An arginine at the start of a helix marked one side of the site, next to a short loop and a stretch of mostly hydrophobic side chains. It belonged to an iron transporter from Fastidiosibacteraceae, possibly a single domain of the protein, and the binder was a nanobody of 121 residues. All structures and effects on binding described here were computed, and none was measured.

Target sequence: MNIKTKQNYKILGFNDNCPRNYMQKLLSLGFIPGETFYIAKKALFGNPYHISIKNFSVSLRKSEILYMQVQAL

Starting nanobody: QVQLVESGGGVVQPGRSLRLSCAASGFTFSDSVMGWYRQAPGKQRELVARITPLGGRTNYADSVKGRFTISRDNSKNTMYLQMNSLKPEDTAVYYCAALVQYSYGRFEWHWGQGTQVTVSS

A model of the two together, with the target as the first chain:
């Protein structure tokens, strides 16, 4: 899956390969189905990705983003 | 069947406090993201506060930070909202909301019937 910077995404859910404990972590960070997040940029070495969601920023590695089912907006 | 029943609403003077409760059943409460939403007349429903099942992370709308506290008691399947220093702008119907899993990685929001909070002199 191509993850583009400067792009808004809507969270649809989580992939079957997402560990249950990690699904709960993503939910706790605000990655909640139905919500929108914005990938602003990625670090010099390609990880992590800098993400804006609601009122705060968070950094996720590409592998962590790929646990989510998302829709580019 | 998912049930969410709010209580604790009422009419209070500015500067007073109220505590809302949400009794939940029909799903695994301890696994669910829970939240409070509110809707004032003529306005869209807005997030007030949200609490995670793990780690106890909370999120608040800017308009309520420092005044409202969300909490949960997983042993009683109950979520709470402590509302201090109430203002007329807090007047709204307050809804309990739960993010309930219906299959792996798939969720839907469920809402209660709402409880009215009115802050007026």
């Amino acid at each position: 899956m191509n993850i583009k910077t400067k792009q808004n995404y809507k969270i649809l859910g989580f992939n079957d390969n997402c560990p249950r404990n990690y699904m709960q972590k993503l939910l706790s960070l605000g990655f909640i189905p139905g919500e929108t997040f914005y990938i602003a940029k990625k670090a010099l070495f390609g990880n992590p990705y800098h993400i804006s969601i609601k009122n705060f920023s968070v950094s996720l590695r590409k592998s962590e983003i790929l646990y989510m089912q998302v829709q580019a907006l | 069947q998912v049930q969410l029943v709010e209580s604790g609403g009422g009419v209070v003077q500015p500067g007073r406090s109220l505590r809302l409760s949400c009794a939940a059943s029909g799903f695994t409460f301890s696994d669910s993201v829970m939240g409070w939403y509110r809707q004032a007349p003529g306005k869209q429903r807005e997030l007030v506060a949200r609490i995670t099942p793990l780690g106890g992370r909370t999120n608040y709308a800017d308009s309520v930070k420092g005044r409202f506290t969300i909490s949960r008691d997983n042993s009683k399947n109950t979520m709470y909202l402590q509302m201090n220093s109430l203002k007329p702008e807090d007047t709204a119907v307050y809804y309990c909301a739960a993010l309930v899993q219906y299959s792996y990685g798939r969720f839907e929001w469920h809402w209660g019937q709402g409880t009215q909070v009115t802050v007026s002199s």

In the starting model, that arginine, target R20, formed a salt bridge with D31 in the binder's CDR1. From CDR2, binder R50 paired with target E35. In CDR3, Y104 lay against target D16 and M23, G105 made a backbone hydrogen bond with target F14, and F107 rested on target F14, M23, L27 and P33. Each mutant was made from the best design up to that point, called the parent sequence, and compared with it.

The mutation Q101->E in CDR3 was expected to strengthen the complex with the target greatly. The glutamine had only grazed target M23, whereas the glutamate formed a salt bridge with target R20. Binder Y104 also settled against that arginine, while binder D31 gave up its own bridge to it, and binder R50 was no longer close to the like charge of target K54. Position 101 appeared to be the better place from which to offer R20 a negative charge. This mutant became the parent sequence.

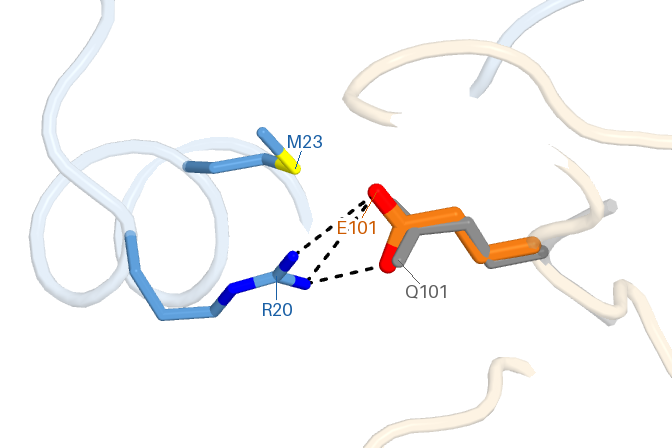
Q101->E is shown with target R20 and M23, with the old side chain in gray, the new one in orange and the target residues in blue. Here and below, any dashes link polar atoms that lie close in one sampled model; the text counts only contacts that most of the models share.

For the binder carrying Y104->R, the predicted association was disfavored relative to the parent sequence. The tyrosine had lain against target D16, R20 and M23 and hydrogen-bonded to the backbone of C18 and R20. Arginine reached the backbone of target D16 and C18, but lost the ring's packing and brought a positive charge near R20. Both changes probably contributed, and the tyrosine stayed.

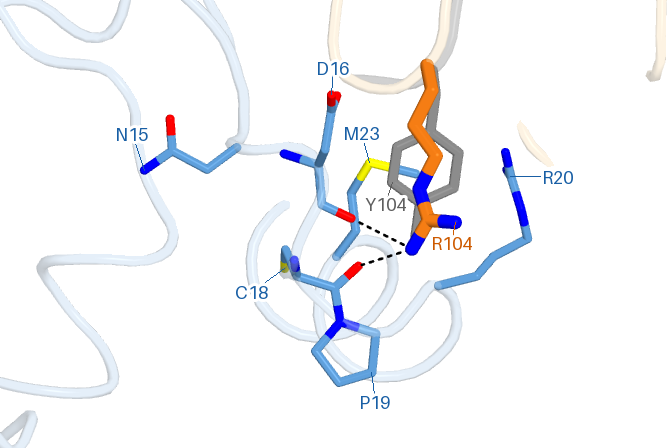
Y104->R is shown with target N15, D16, C18, P19, R20 and M23.

The pair G55->L and Y104->P was flagged as making little difference to predicted affinity. Proline gave up the tyrosine's packing and hydrogen bonds, keeping only a faint contact with target D16. In CDR2, where glycine had made no lasting contact, leucine met target S28 and L29. Nearby, binder T52 gained a hydrogen bond to the backbone of target S28 and binder L54 reached target Q24 and S28, although binder L99 left target P33. Gains in one loop may have offset losses in the other. The pair was not carried forward.

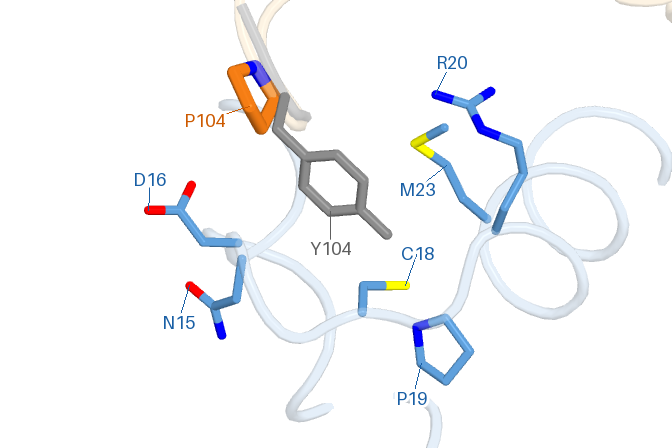
Y104->P is shown beside target N15, D16, C18, P19, R20 and M23.

Against the parent sequence, R50->G with F107->R was predicted to be far worse. Binder R50 had supplied the salt bridge to target E35, and F107 had covered target F14, M23 and P33. The mutant could not be placed reliably on the target, so its new contacts were unknown. Either the lost bridge or a charge on a hydrophobic surface could have been responsible, and neither mutation was kept.

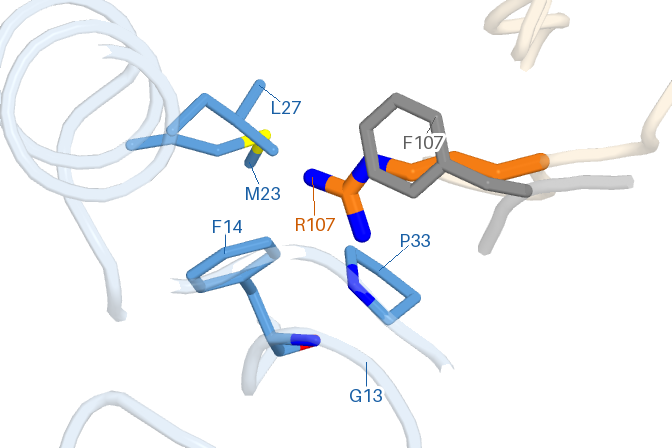
F107->R is laid onto the earlier design's pose, with target G13, F14, M23, L27 and P33.

On its own, Y104->P was expected to weaken the complex greatly. Proline merely brushed target F14 and D16, with no aromatic ring or hydroxyl to replace the tyrosine's contacts, and it was discarded. This mutant differed from the earlier proline mutant only in lacking L55, which implied that the leucine had compensated for a large loss there.

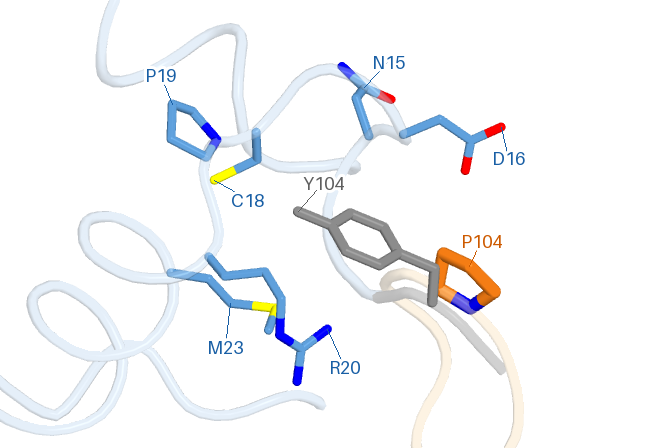
Y104->P is shown among target N15, D16, C18, P19, R20 and M23.

With F107->R alone, the modelled association was strongly disfavored relative to the parent sequence. Again no dependable binding arrangement emerged, even with binder R50 intact, so this mutation was sufficient for a large loss. The nonpolar surface of target F14, M23 and P33 presumably suited a phenyl ring and offered little to a charged group stripped of water. F107 was retained, and the cost of R50->G by itself remained unknown.

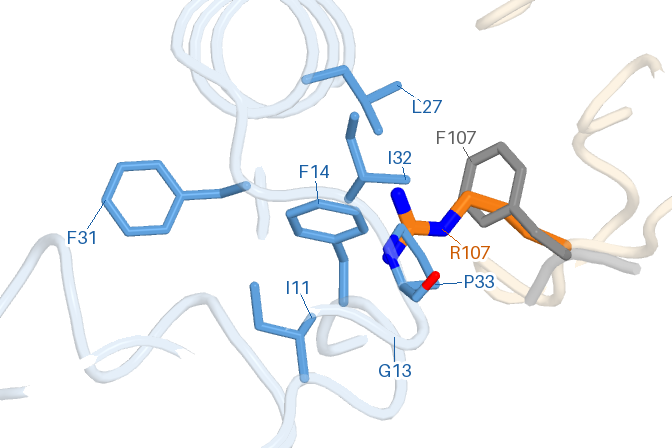
F107->R is overlaid on the earlier design's pose, with target I11, G13, F14, L27, F31, I32 and P33.

D31->N together with R57->H came out as probably neutral for predicted affinity. Binder D31 had rested on target Q24, and asparagine only skimmed Q24 and R20. In CDR2, R57 had hydrogen-bonded to the backbone of target L29 and leaned on L29 and F56, whereas histidine hardly reached S28. The contacts did not explain why these losses cost so little. The parent sequence was unchanged.

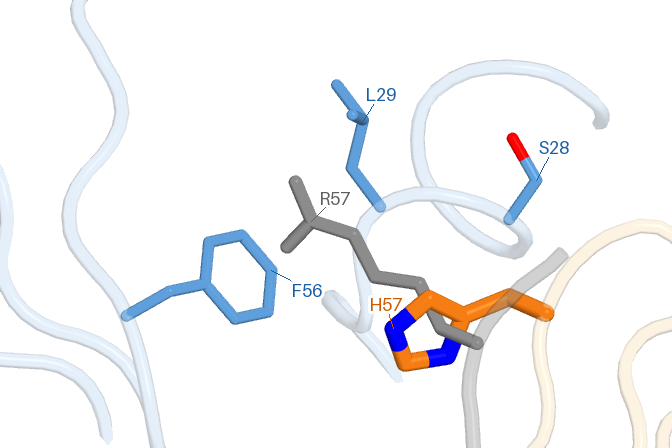
R57->H is shown with target S28, L29 and F56.

Compared with the parent sequence, G105->T was computed to be far worse. The glycine had joined its backbone to that of target F14 through a hydrogen bond, and the threonine mutant yielded no trustworthy pose. So close an approach may have left no room for a branched side chain, or the loop may have needed a backbone shape that favored glycine. The mutation was dropped.

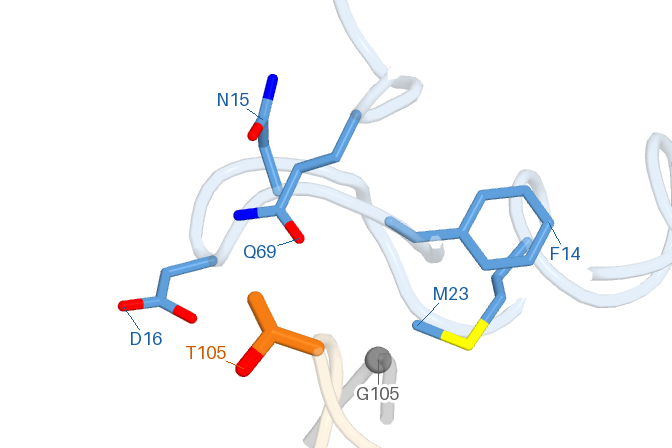
G105->T is laid onto the earlier design's pose, beside target F14, N15, D16, M23 and Q69.

The combination of D31->H and G105->L was expected to weaken the complex severely. Histidine kept the aspartate's contact with target Q24. Leucine lost the backbone bond to target F14 and lay against D16 and M23, while binder Y104 lost its packing on those same two residues and its bond to the backbone of target R20. A new contact between binder N59 and target K54 did not make up the difference. Although the mutations were not separated, the contacts suggested that leucine had displaced the neighboring tyrosine. Neither was kept.

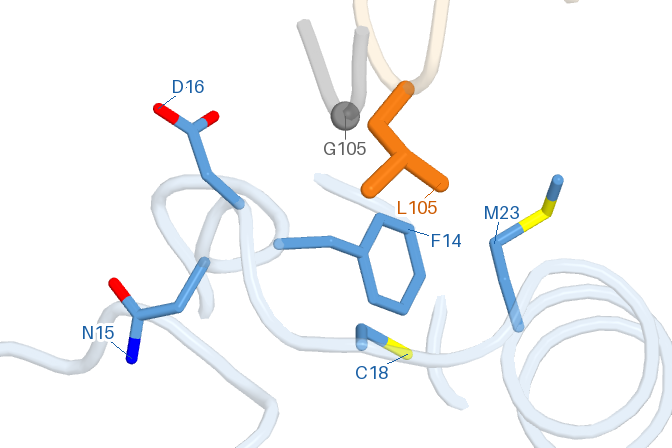
G105->L is shown with target F14, N15, D16, C18 and M23.

For the binder carrying R50->K, the predicted association was on par with the parent sequence. Lysine preserved the salt bridge with target E35, suggesting that either long, positive side chain could serve at this CDR2 position. The parent sequence kept its arginine.

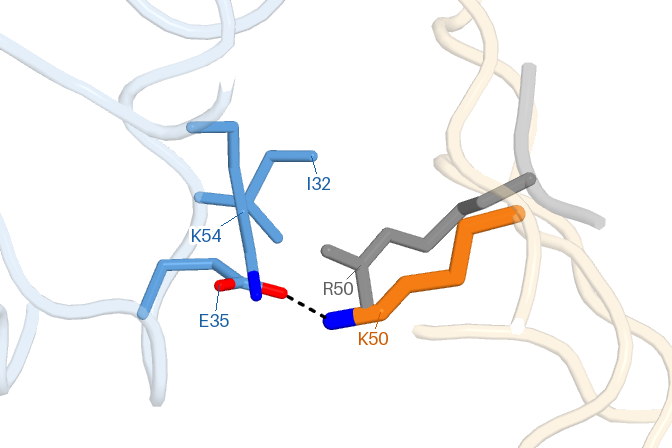
R50->K is shown with target I32, E35 and K54.

D31->L was flagged as likely to leave computed affinity where it was. Leucine rested on target Q24 as aspartate had, and binder R50 moved near the like charge of target K54. With binder E101 now pairing with target R20, the charge at position 31 seemed dispensable. The mutation was not adopted.

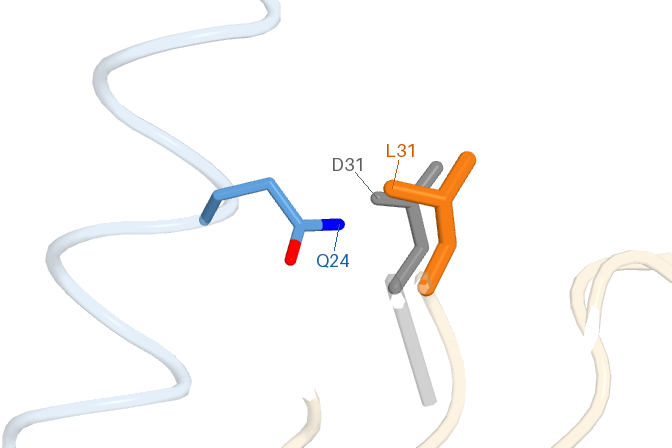
D31->L is shown next to target Q24.

Set against the parent sequence, Y104->H was predicted to be worse. Histidine touched target D16 and hydrogen-bonded to the backbone of D16 and C18, but it lost the packing on R20 and M23 and the bond to the R20 backbone. The smaller ring apparently could not span the same surface, so tyrosine remained.

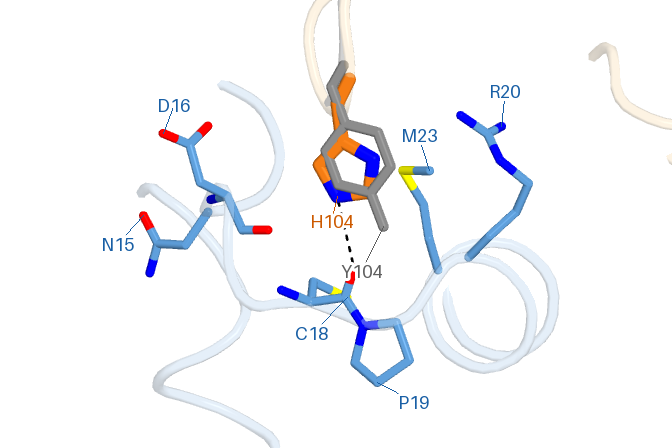
Y104->H is shown with target N15, D16, C18, P19, R20 and M23.

G55->L with E108->T was expected to strengthen the complex. Where glycine had offered no stable contact, leucine again lay on target S28 and L29 at the end of the helix. Binder T52 gained a hydrogen bond to the backbone of target S28, binder L54 closed against S28, and binder N59 met target K54. Position 108 in CDR3 had no persistent target contact with either side chain. The leucine was therefore the likelier source of the gain, in keeping with the two proline mutants, though an indirect effect of T108 could not be excluded. Both mutations entered the parent sequence.

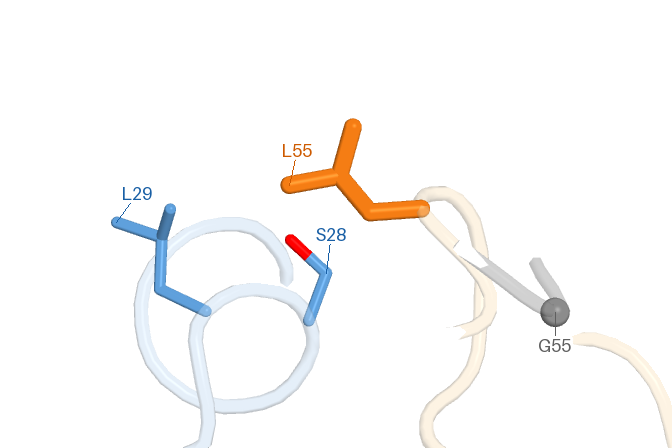
G55->L is shown with target S28 and L29, with the old binder laid onto the new pose.

With Y104->W, the modelled association was disfavored relative to this new parent sequence. Tryptophan still covered target D16, R20 and M23, but exchanged the hydrogen bonds to the backbone of C18 and R20 for one to the backbone of D16. Aromatic bulk alone thus seemed insufficient without the tyrosine's hydrogen-bonding geometry, and the mutation was set aside.

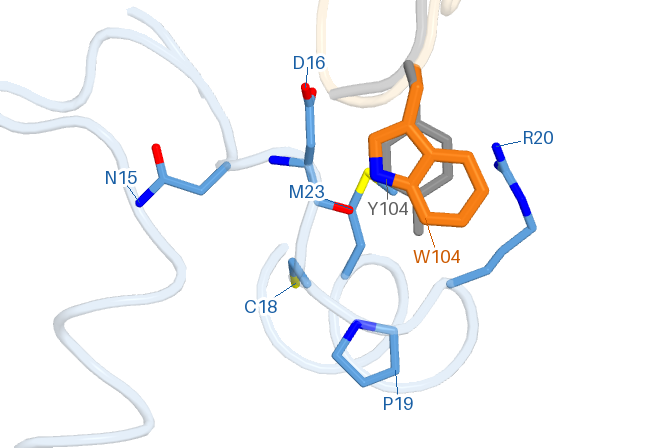
Y104->W is shown with target N15, D16, C18, P19, R20 and M23.

R106->N registered as probably neutral for predicted affinity. This CDR3 arginine had formed a salt bridge with target D16 and a hydrogen bond to the backbone of target F14, while asparagine made only glancing contact with target Q69. The contacts did not account for the tolerance. R106 stayed in place.

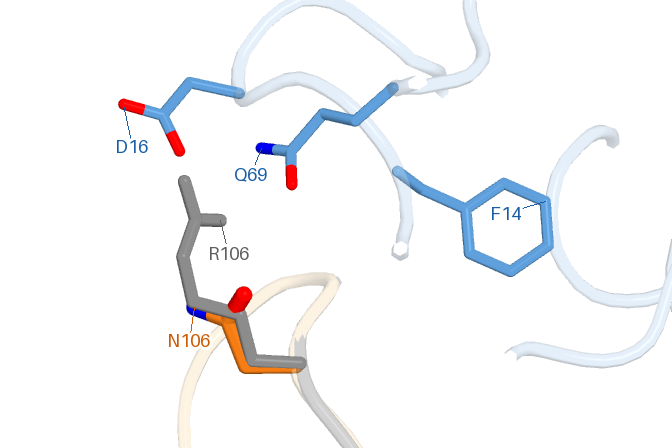
R106->N is shown with target F14, D16 and Q69.

Relative to the parent sequence, D31->G was computed to be about equivalent. Glycine lost the packing against target Q24 but kept the hydrogen bond from its own backbone to that residue. This suggested that the side chain at position 31 added little, and the mutation was not taken up.

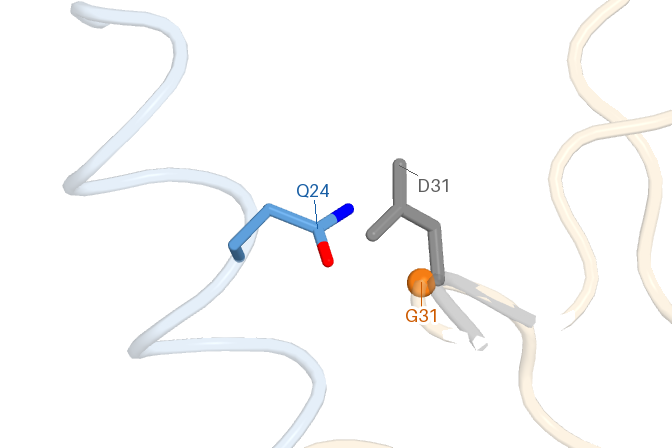
D31->G is shown beside target Q24.

The best design overall carried Q101->E, G55->L and E108->T. It was predicted to be far better than the starting nanobody, and its interface was modelled with confidence.

Final nanobody: QVQLVESGGGVVQPGRSLRLSCAASGFTFSDSVMGWYRQAPGKQRELVARITPLLGRTNYADSVKGRFTISRDNSKNTMYLQMNSLKPEDTAVYYCAALVEYSYGRFTWHWGQGTQVTVSS

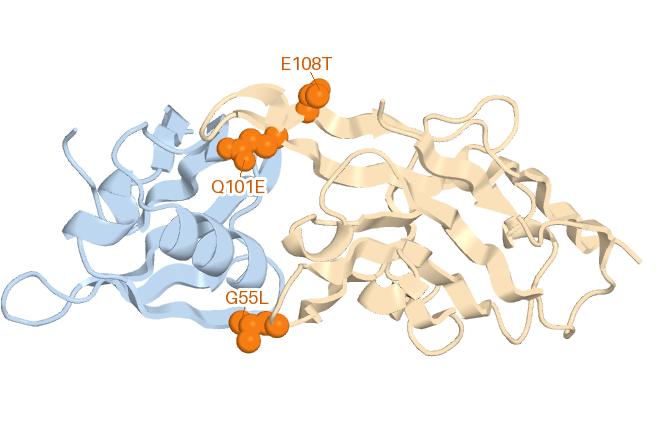
The whole final complex is shown with the target in pale blue, the binder in pale orange and the side chains that differ from the start as orange spheres.

Taken together, the predictions favored an interface carried by CDR3, with glutamate at binder position 101 to pair with target R20. They favored tyrosine at 104, which combined packing on target D16, R20 and M23 with hydrogen bonds to the backbone of C18 and R20. Glycine at 105 allowed a backbone bond to target F14, and phenylalanine at 107 covered the hydrophobic patch of target F14, M23, L27 and P33. In CDR2, leucine at 55 appeared to add a second hold on target S28 and L29, and either arginine or lysine at 50 paired with target E35.

Binder position 31 accepted varied side chains once E101 was present, and 57 and 106 each tolerated the one replacement tried. The predictions argued against arginine, histidine, tryptophan or proline in place of Y104, against a bulky or branched side chain at 105, and against a positive charge at 107.